The target is a DUF6725 family protein from Bifidobacterium, possibly a single domain of it, and the binder is a nanobody.

Target sequence: MPIPREIPTGARIVARVCEGVDPSDHRMKFRDYVGHVRSWDGHTLEMTRDATANGSRPEQRVTIDVDSIVTIKPVPERPSSRP

Starting nanobody: QVQLVESGGGLVQAGGSLRLSCAVSGRTFRDYAMGWFRQAPGKEREFVAGIWRSNIPPYVADSAKGRFTISRDNAKNSVYLQMDSLKPEDTALYYCAAVRITLIGSYSAEDEYQYWGQGTQVTVSS

Computed backbone of the complex, before any changes:
């Protein structure tokens, strides 16, 4: 199933979201949101999007309508900062 | 699997209107992007309009922009093509097509569509 019925709060996920169609080449525009679930009620996904590893973008709280979501998949937590 | 059945074609005078319907059987209708294509005699099949879910803007080919409107009704598992201001050049066999949203790259990419209806004839007299 591309969108799970239940998603635990705090789970780390990737949500692939369709953001429209590029008018120049008619291609679908997709964007991946990686982060931790704050809530999921089957219609609205609230998540904290991870900051970029290099710090160029901070954490972001995002709200995503299920009708924009292509897939939701679990992802591993980032490894600790030691070898 | 998924089956598609078009209806609503017919004979109409230029300047008239028709509404095509595409009934989609099977589960998970919301997981499919839908397209309308048409093929006139002696011509290659061409893209007309595409739609995914209601919160993503639909796309209509330039030849039909401003005249045709695509919509979908998830409760009825149906896709519609409202065709207004019809011209003789719109005469064609109209096909409904479906593809899983996880597999589509472009609405107009005919070879990406997995399921096709048999088509409904639209004939526009001058």
């Amino acid at each position: 199933m591309p969108i799970p019925r239940e998603i635990p709060t705090g789970a780390r996920i990737v949500a692939r979201v369709c953001e429209g169609v590029d008018p120049s080449d008619h291609r679908m525009k997709f964007r991946d949101y990686v982060g931790h679930v704050r809530s999921w009620d089957g219609h609205t996904l609230e998540m904290t999007r991870d900051a970029t590893a290099n710090g160029s973008r901070p954490e972001q709280r995002v709200t995503i309508d299920v009708d924009s979501i292509v897939t939701i998949k679990p992802v591993p937590e980032r490894p600790s900062s030691r070898p | 699997q998924v089956q598609l059945v078009e209806s609503g074609g017919g004979l109409v005078q230029a300047g008239g209107s028709l509404r095509l319907s595409c009934a989609v059987s099977g589960r998970t209708f919301r997981d499919y992007a839908m397209g309308w294509f048409r093929q006139a005699p002696g011509k290659e099949r061409e893209f007309v309009a595409g739609i995914w879910r209601s919160n993503i803007p639909p796309y209509v080919a330039d030849s039909a922009k401003g005249r045709f409107t695509i919509s979908r009704d998830n409760a009825k598992n149906s896709v519609y093509l409202q065709m207004d201001s019809l011209k003789p050049e719109d005469t064609a066999l109209y096909y409904c097509a479906a593809v899983r949203i996880t597999l589509i790259g472009s609405y107009s990419a005919e070879d990406e569509y997995q399921y096709w209806g048999q088509g409904t004839q639209v004939t526009v007299s001058s």

The site spans two stretches of the target: the strands and loop from Cys18 to Phe30, and the region from Asp65 to Thr71, which includes a short helix. The nanobody meets them mainly through CDR2 and CDR3. Numbering is sequential along each chain, with no antibody scheme applied.

All structures and outcomes here are predictions, and none comes from an experiment. Each mutant is compared with the parent, the best design so far, and edits are always to the nanobody.

The first mutant is I56K+P57Y+Y107L. Ile56 lies against target Cys18, Pro57 has no stable partner, and Tyr107 covers target Val21 and Met28. Computed binding goes up, and this becomes the parent. Lys56 forms a salt bridge with target Asp65, Tyr57 lies along Cys18 to Gly20, and Leu107 keeps the nonpolar contacts while pairing backbones with His26. The new CDR2 contacts may explain the gain, though no edit is isolated.

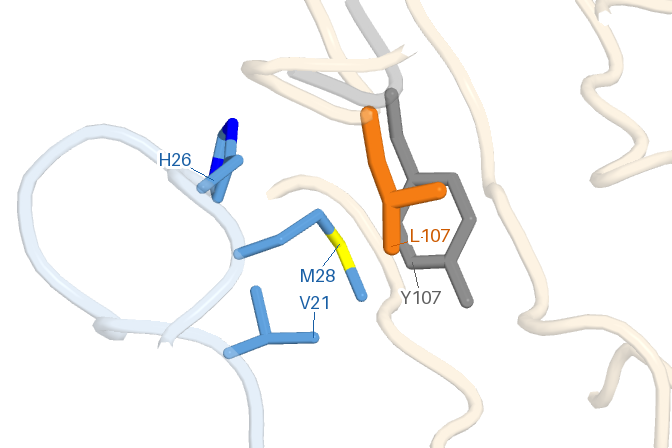
Y107L beside target Val21, His26 and Met28, with the old side chain gray, the new one orange and target residues blue. Dashes in these pictures mark polar contacts in a single prediction; the text goes by what most predictions agree on, which may be fewer bonds.

Y57E replaces the ring that covers target Cys18 to Gly20 and hydrogen-bonds to the Cys18 backbone. Predicted affinity decreases. Glu57 finds no lasting partner, probably because a carboxylate offers little nonpolar surface and sits near the target's own Glu19.

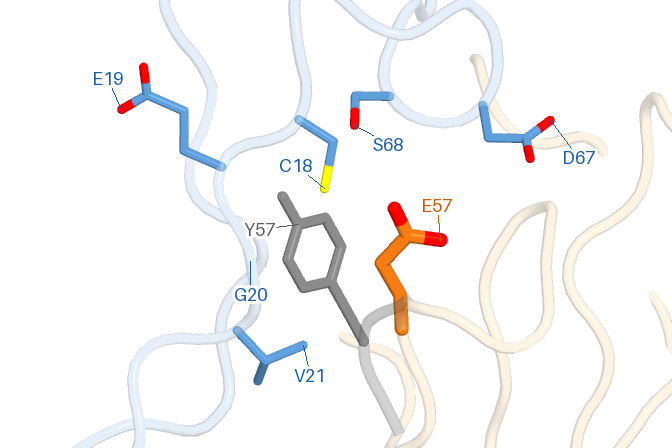
Y57E with target Cys18, Glu19 and Gly20.

In R30K+R53F+S108R, Arg30 starts without a steady partner, Arg53 touches target Asp67 and hydrogen-bonds to the Ile69 backbone, and Ser108 hydrogen-bonds to His26. The predicted effect is strongly negative. No reliable binding arrangement emerges, so the cause is uncertain, although phenylalanine cannot donate arginine's hydrogen bond.

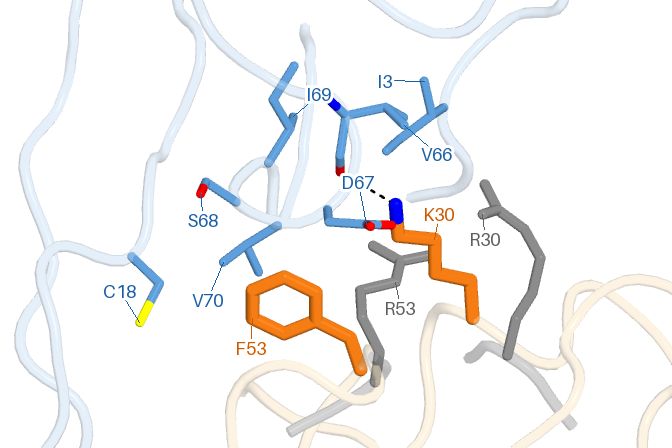
R53F and R30K with target Val66, Asp67 and Ile69.

W52F+Y57F+Y59W exchanges three aromatics. Trp52 contacts target Cys18, Met28, Phe30, Asp67 and Val70, Tyr57 lies along Cys18 to Gly20, and Tyr59 covers Val21, Pro23 and His26. Computed binding is essentially unchanged, and the parent stays. Phe52 keeps only Cys18 and Met28, while the other rings cover much the same ground as before. Opposing effects could be cancelling.

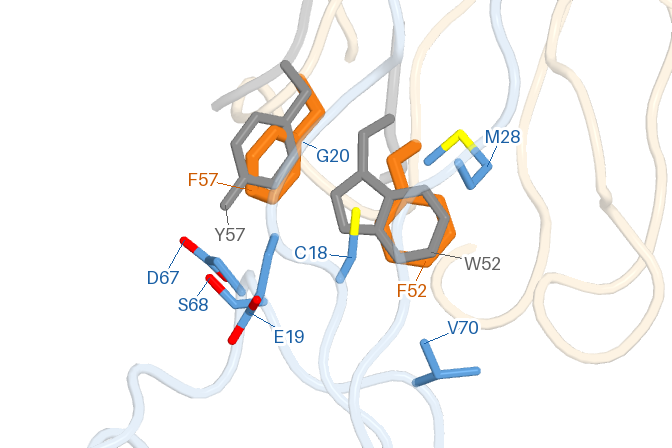
W52F and Y57F with target Cys18, Gly20 and Met28.

Y57I+L107Y+E110A changes Tyr57, on target Cys18 to Gly20, Leu107, on Val21 and Met28, and Glu110, which has no regular contact. It is expected to enhance affinity and is carried forward. Ile57 still touches Cys18 and Gly20, Tyr107 repeats the leucine's contacts, and Ala110 stays free. Nothing in these contacts explains the gain.

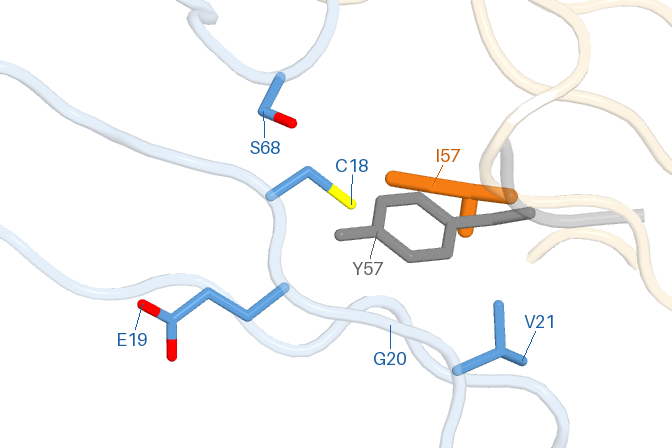
Y57I with target Cys18, Glu19 and Gly20.

Next is R30Q+Y59K+G105Q. In this parent, Arg30 forms a salt bridge with target Asp67, Tyr59 covers Val21, Pro23 and His26, and Gly105 pairs backbones with Met28. Computed binding goes down. Gln105 keeps its pairing, but the salt bridge disappears and Lys59 lacks the tyrosine's hydrogen bond to the Pro23 backbone. Either loss could contribute.

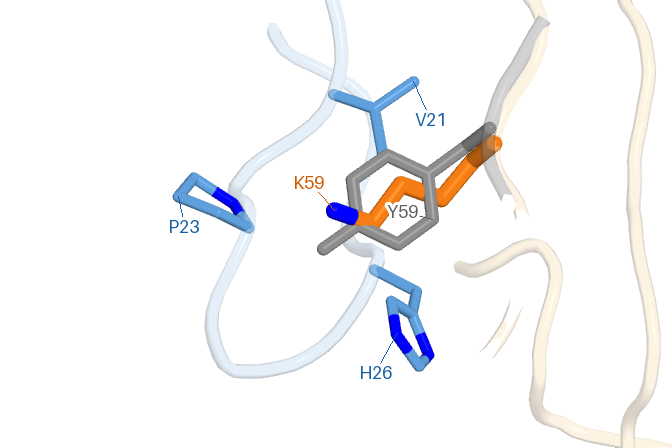
Y59K with target Val21, Pro23 and His26.

K56L+T102P+Y107I alters Lys56, salt-bridged to target Asp65, Thr102, which grazes Val70 and Thr71, and Tyr107, on Val21 and Met28. Predicted affinity decreases sharply. The complex cannot be modelled with confidence. Leucine cannot pair with an aspartate, and proline may distort CDR3, but these effects are not separated.

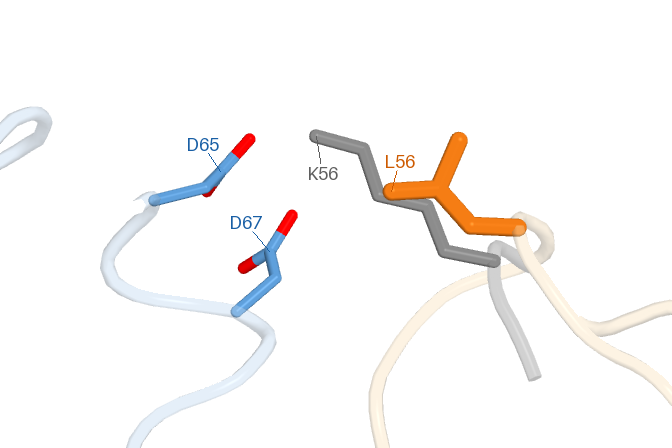
K56L, laid onto the parent's pose, with target Asp65 and Asp67.

R30Q+I101L+S108T involves Arg30, paired with target Asp67, Ile101, lightly touching Ile69 and Val70, and Ser108, hydrogen-bonded to His26. A large drop in computed binding follows. Gln30 and Thr108 both disengage, while the nanobody's Phe47 loses target His26 and its Tyr59 loses Pro23. Threonine's extra methyl may disturb the fit around the histidine.

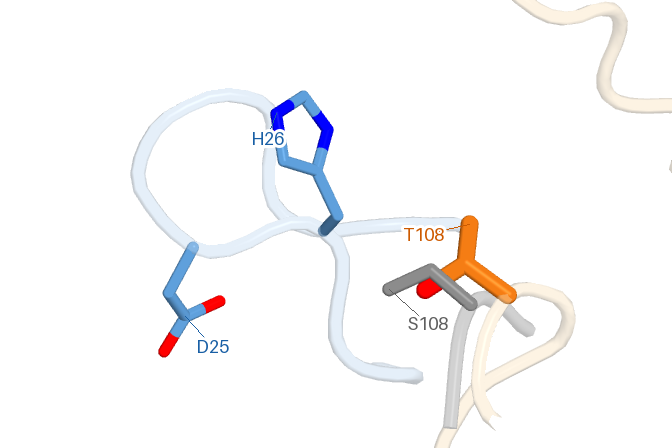
S108T with target Asp25 and His26.

S108G removes only the serine side chain that rests against target His26 and hydrogen-bonds to it. This is expected to reduce affinity. Gly108 merely brushes the histidine, suggesting that the small hydroxyl makes a useful contact, although added loop flexibility could also matter.

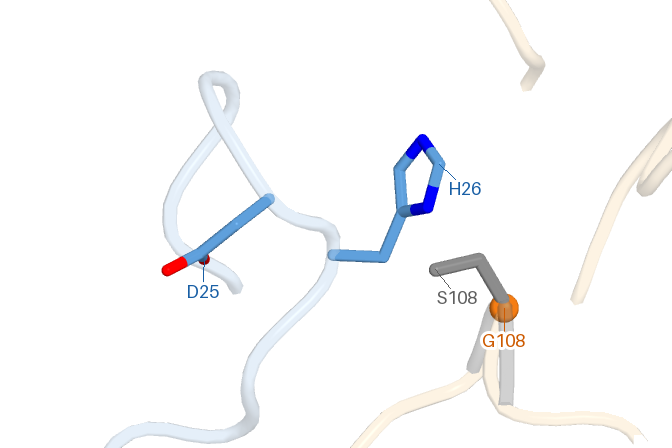
S108G with target Asp25 and His26.

I104F changes a CDR3 residue in faint contact with target Met28 and Phe30. Computed binding goes down steeply. No dependable pose remains, perhaps because the ring does not fit or reshapes the loop just before the backbone pairing at nanobody Gly105.

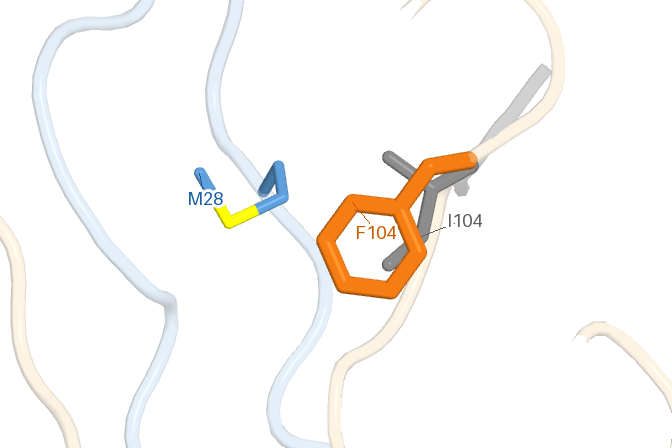
I104F with target Met28.

W52E replaces the tryptophan that sits on target Cys18, Met28 and Val70 and hydrogen-bonds to the Asp67 backbone. The predicted effect is severely negative. The mutant has no convincing placement, consistent with the cost of putting a charge into a nonpolar patch near an aspartate.

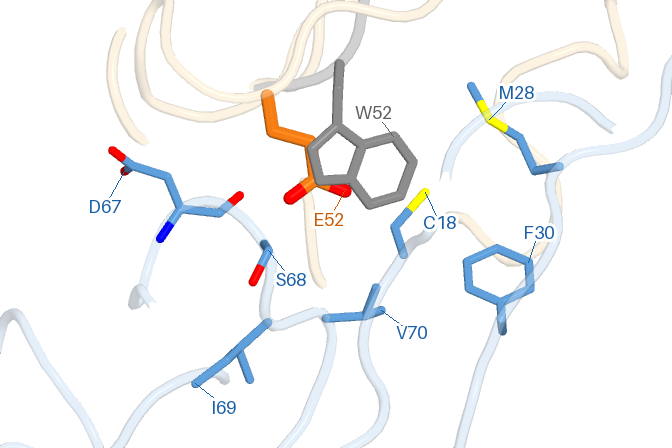
W52E with target Cys18, Met28, Asp67 and Val70.

R30K+S106K+Y107R changes Arg30, paired with target Asp67, Ser106, which hydrogen-bonds to the Asp25 and His26 backbones beside Arg27, and Tyr107, on Val21 and Met28. Predicted affinity decreases greatly. The modelled arrangement is too uncertain to read. Lys106 might be repelled by target Arg27, and Arg107 would bring charge onto nonpolar surface.

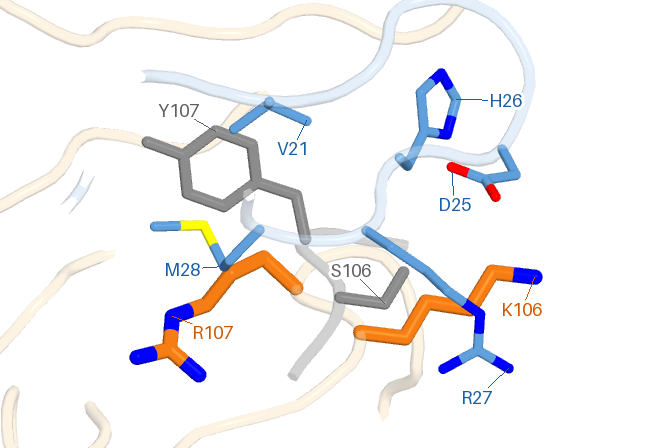
S106K and Y107R with target Val21, His26, Arg27 and Met28.

W52I+R53L+I57L edits Trp52, on target Cys18, Met28 and Val70, Arg53, hydrogen-bonded to the Ile69 backbone, and Ile57, on Cys18 and Gly20. It is expected to reduce affinity substantially. The nanobody shifts: Ile52 keeps Cys18 and Met28, but Leu53 makes no hydrogen bond, and Phe47 and Tyr59 lose target His26 and Pro23, respectively. Aliphatic side chains at 52 and 53 may hold CDR2 in place less well.

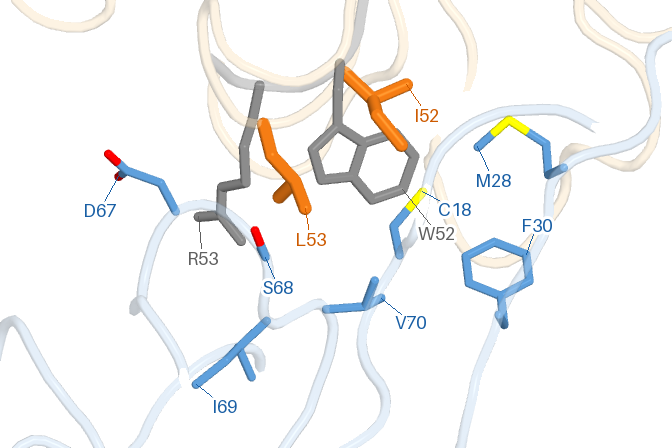
R53L and W52I with target Met28, Asp67 and Ile69.

W52F now appears alone, replacing the indole that contacts target Cys18, Met28, Val70 and the Asp67 backbone. Predicted affinity increases, making this the new parent. Phe52 touches Cys18, Met28 and Ser68. Nanobody Arg53 gains target Ile3 and a hydrogen bond to the Val70 backbone, and Ser54 gains one to Asp67. The smaller ring may let its neighbors settle closer. Its earlier neutral showing came with other edits and a different parent.

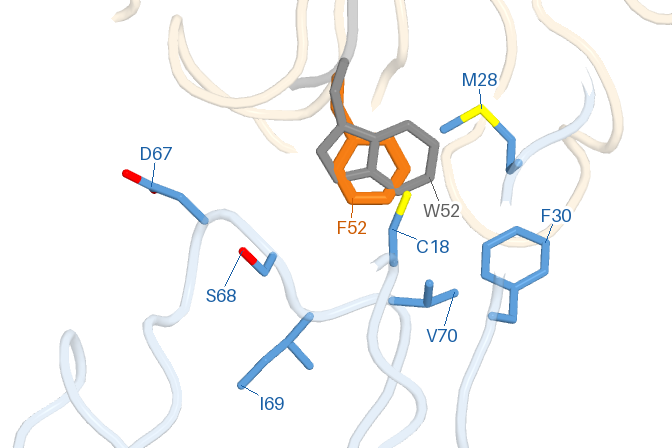
W52F with target Cys18, Met28, Ser68 and Val70.

L103D changes a CDR3 leucine with no persistent target contact. The predicted effect is neutral, and the edit is not kept. Asp103 also stays free, which probably explains why the charge is tolerated.

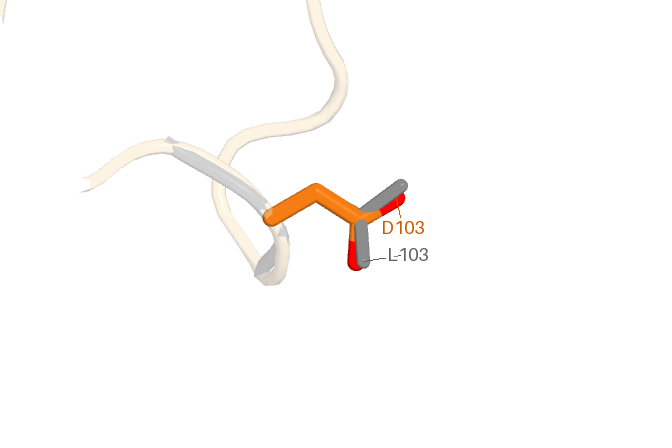
L103D, with no target residue close enough to be drawn.

In D31S+G105N+S108I, Asp31 starts out grazing target Pro2, Gly105 pairs with the Met28 backbone, and Ser108 hydrogen-bonds to His26 and the Asp25 backbone. Computed binding goes down. Ser31 is free and Asn105 keeps its pairing, while Ile108 touches His26 without either hydrogen bond. That loss fits the S108G result, though the other edits may contribute.

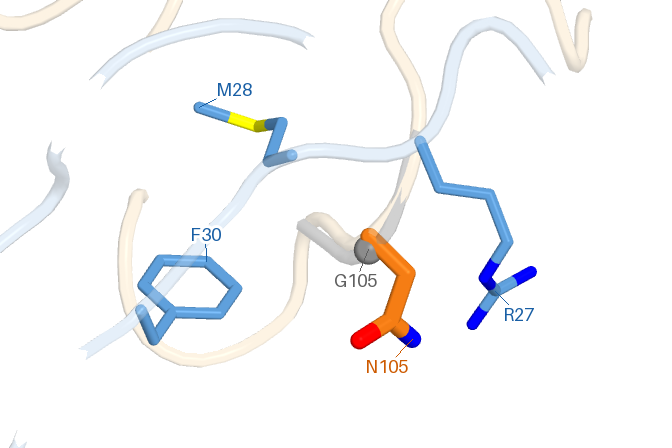
G105N with target Arg27, Met28 and Phe30.

S54K+I57L+Y59V alters Ser54, hydrogen-bonded to target Asp67, Ile57, on Cys18 and Ser68, and Tyr59, on Val21, Pro23 and His26. Predicted affinity holds about level, so the parent remains. Lys54 still touches Asp67, Leu57 keeps Cys18, and Val59 keeps Val21 and His26. Two hydrogen bonds and nanobody Arg30's salt bridge vanish, so they appear dispensable or compensated here.

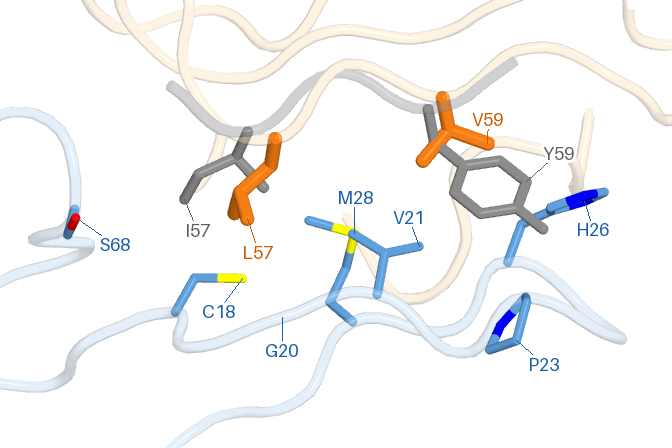
I57L and Y59V with target Cys18, Val21, Pro23 and His26.

Y59P+G105A+Y107W changes Tyr59, on target Val21, Pro23 and His26, Gly105, paired with the Met28 backbone, and Tyr107, on Val21 and Met28. The predicted effect is negative. Ala105 and Trp107 preserve their predecessors' contacts, but Pro59 leaves the interface and Ser106 loses its bond to the target's His26 backbone. Uncovering the patch at position 59 is one plausible cause.

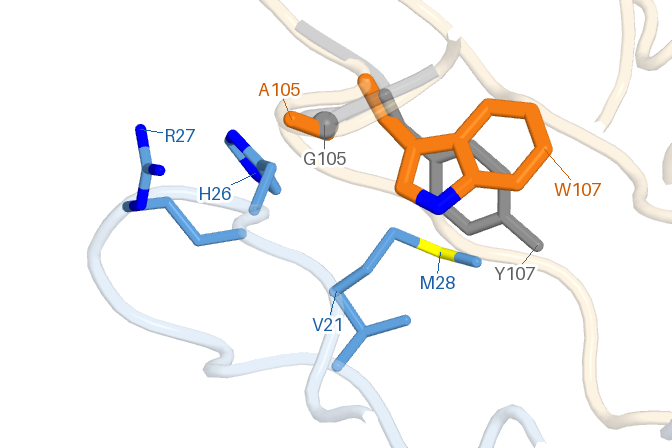
Y107W and G105A with target Val21, His26 and Met28.

F52W+P58L+Y107L edits Phe52, on target Cys18, Met28 and Ser68, Pro58, which has no fixed partner, and Tyr107, on Val21, Met28 and the His26 backbone. Computed binding falls markedly. Trp52 regains Val70, but the contacts that nanobody Arg53 and Ser54 gained with W52F disappear. Leu107 retains only Met28, and Leu58 skims Val21. Undoing W52F probably accounts for part of the drop, and losing the proline may loosen CDR2.

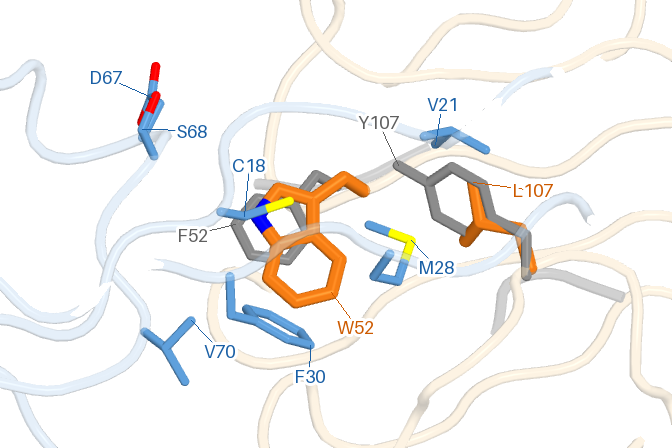
F52W and Y107L with target Cys18, Val21, Met28 and Val70.

The best design overall is the parent produced by W52F, which differs from the start by W52F+I56K+P57I+E110A. Its predicted affinity is far higher than the starting nanobody's, and its interface is modelled with moderate confidence.

Final nanobody: QVQLVESGGGLVQAGGSLRLSCAVSGRTFRDYAMGWFRQAPGKEREFVAGIFRSNKIPYVADSAKGRFTISRDNAKNSVYLQMDSLKPEDTALYYCAAVRITLIGSYSAADEYQYWGQGTQVTVSS

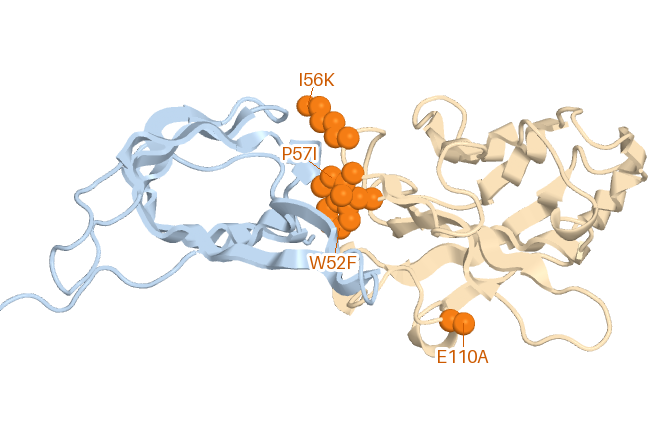
The final complex, with the target pale blue, the nanobody pale orange and side chains that differ from the start as orange spheres.

The predictions favor nonpolar cover for the target's Cys18, Val21 and Met28. Phenylalanine does best at nanobody position 52, isoleucine or another hydrophobic residue suits 57, and the best design keeps tyrosine at 59 and 107, though 59 allows some variation. Around target Asp65, Asp67 and the backbone of Ile69 and Val70, they favor positive charges and hydrogen-bond donors, notably Arg53 and Lys56, although neither is tested alone. Arg30's salt bridge comes and goes without tracking the outcome.

Along target Asp25 to Met28, the predictions favor preserving CDR3 from Ile104 to Ser108, with its backbone pairing and two small serine hydroxyls. Every mutant that replaces Gly105 or Ser108 has lower computed binding, with direct evidence only for Ser108. The clearest things to avoid are glutamate at 52 or 57, phenylalanine at 104, and loss of the serine at 108, whereas position 103 tolerates a charge.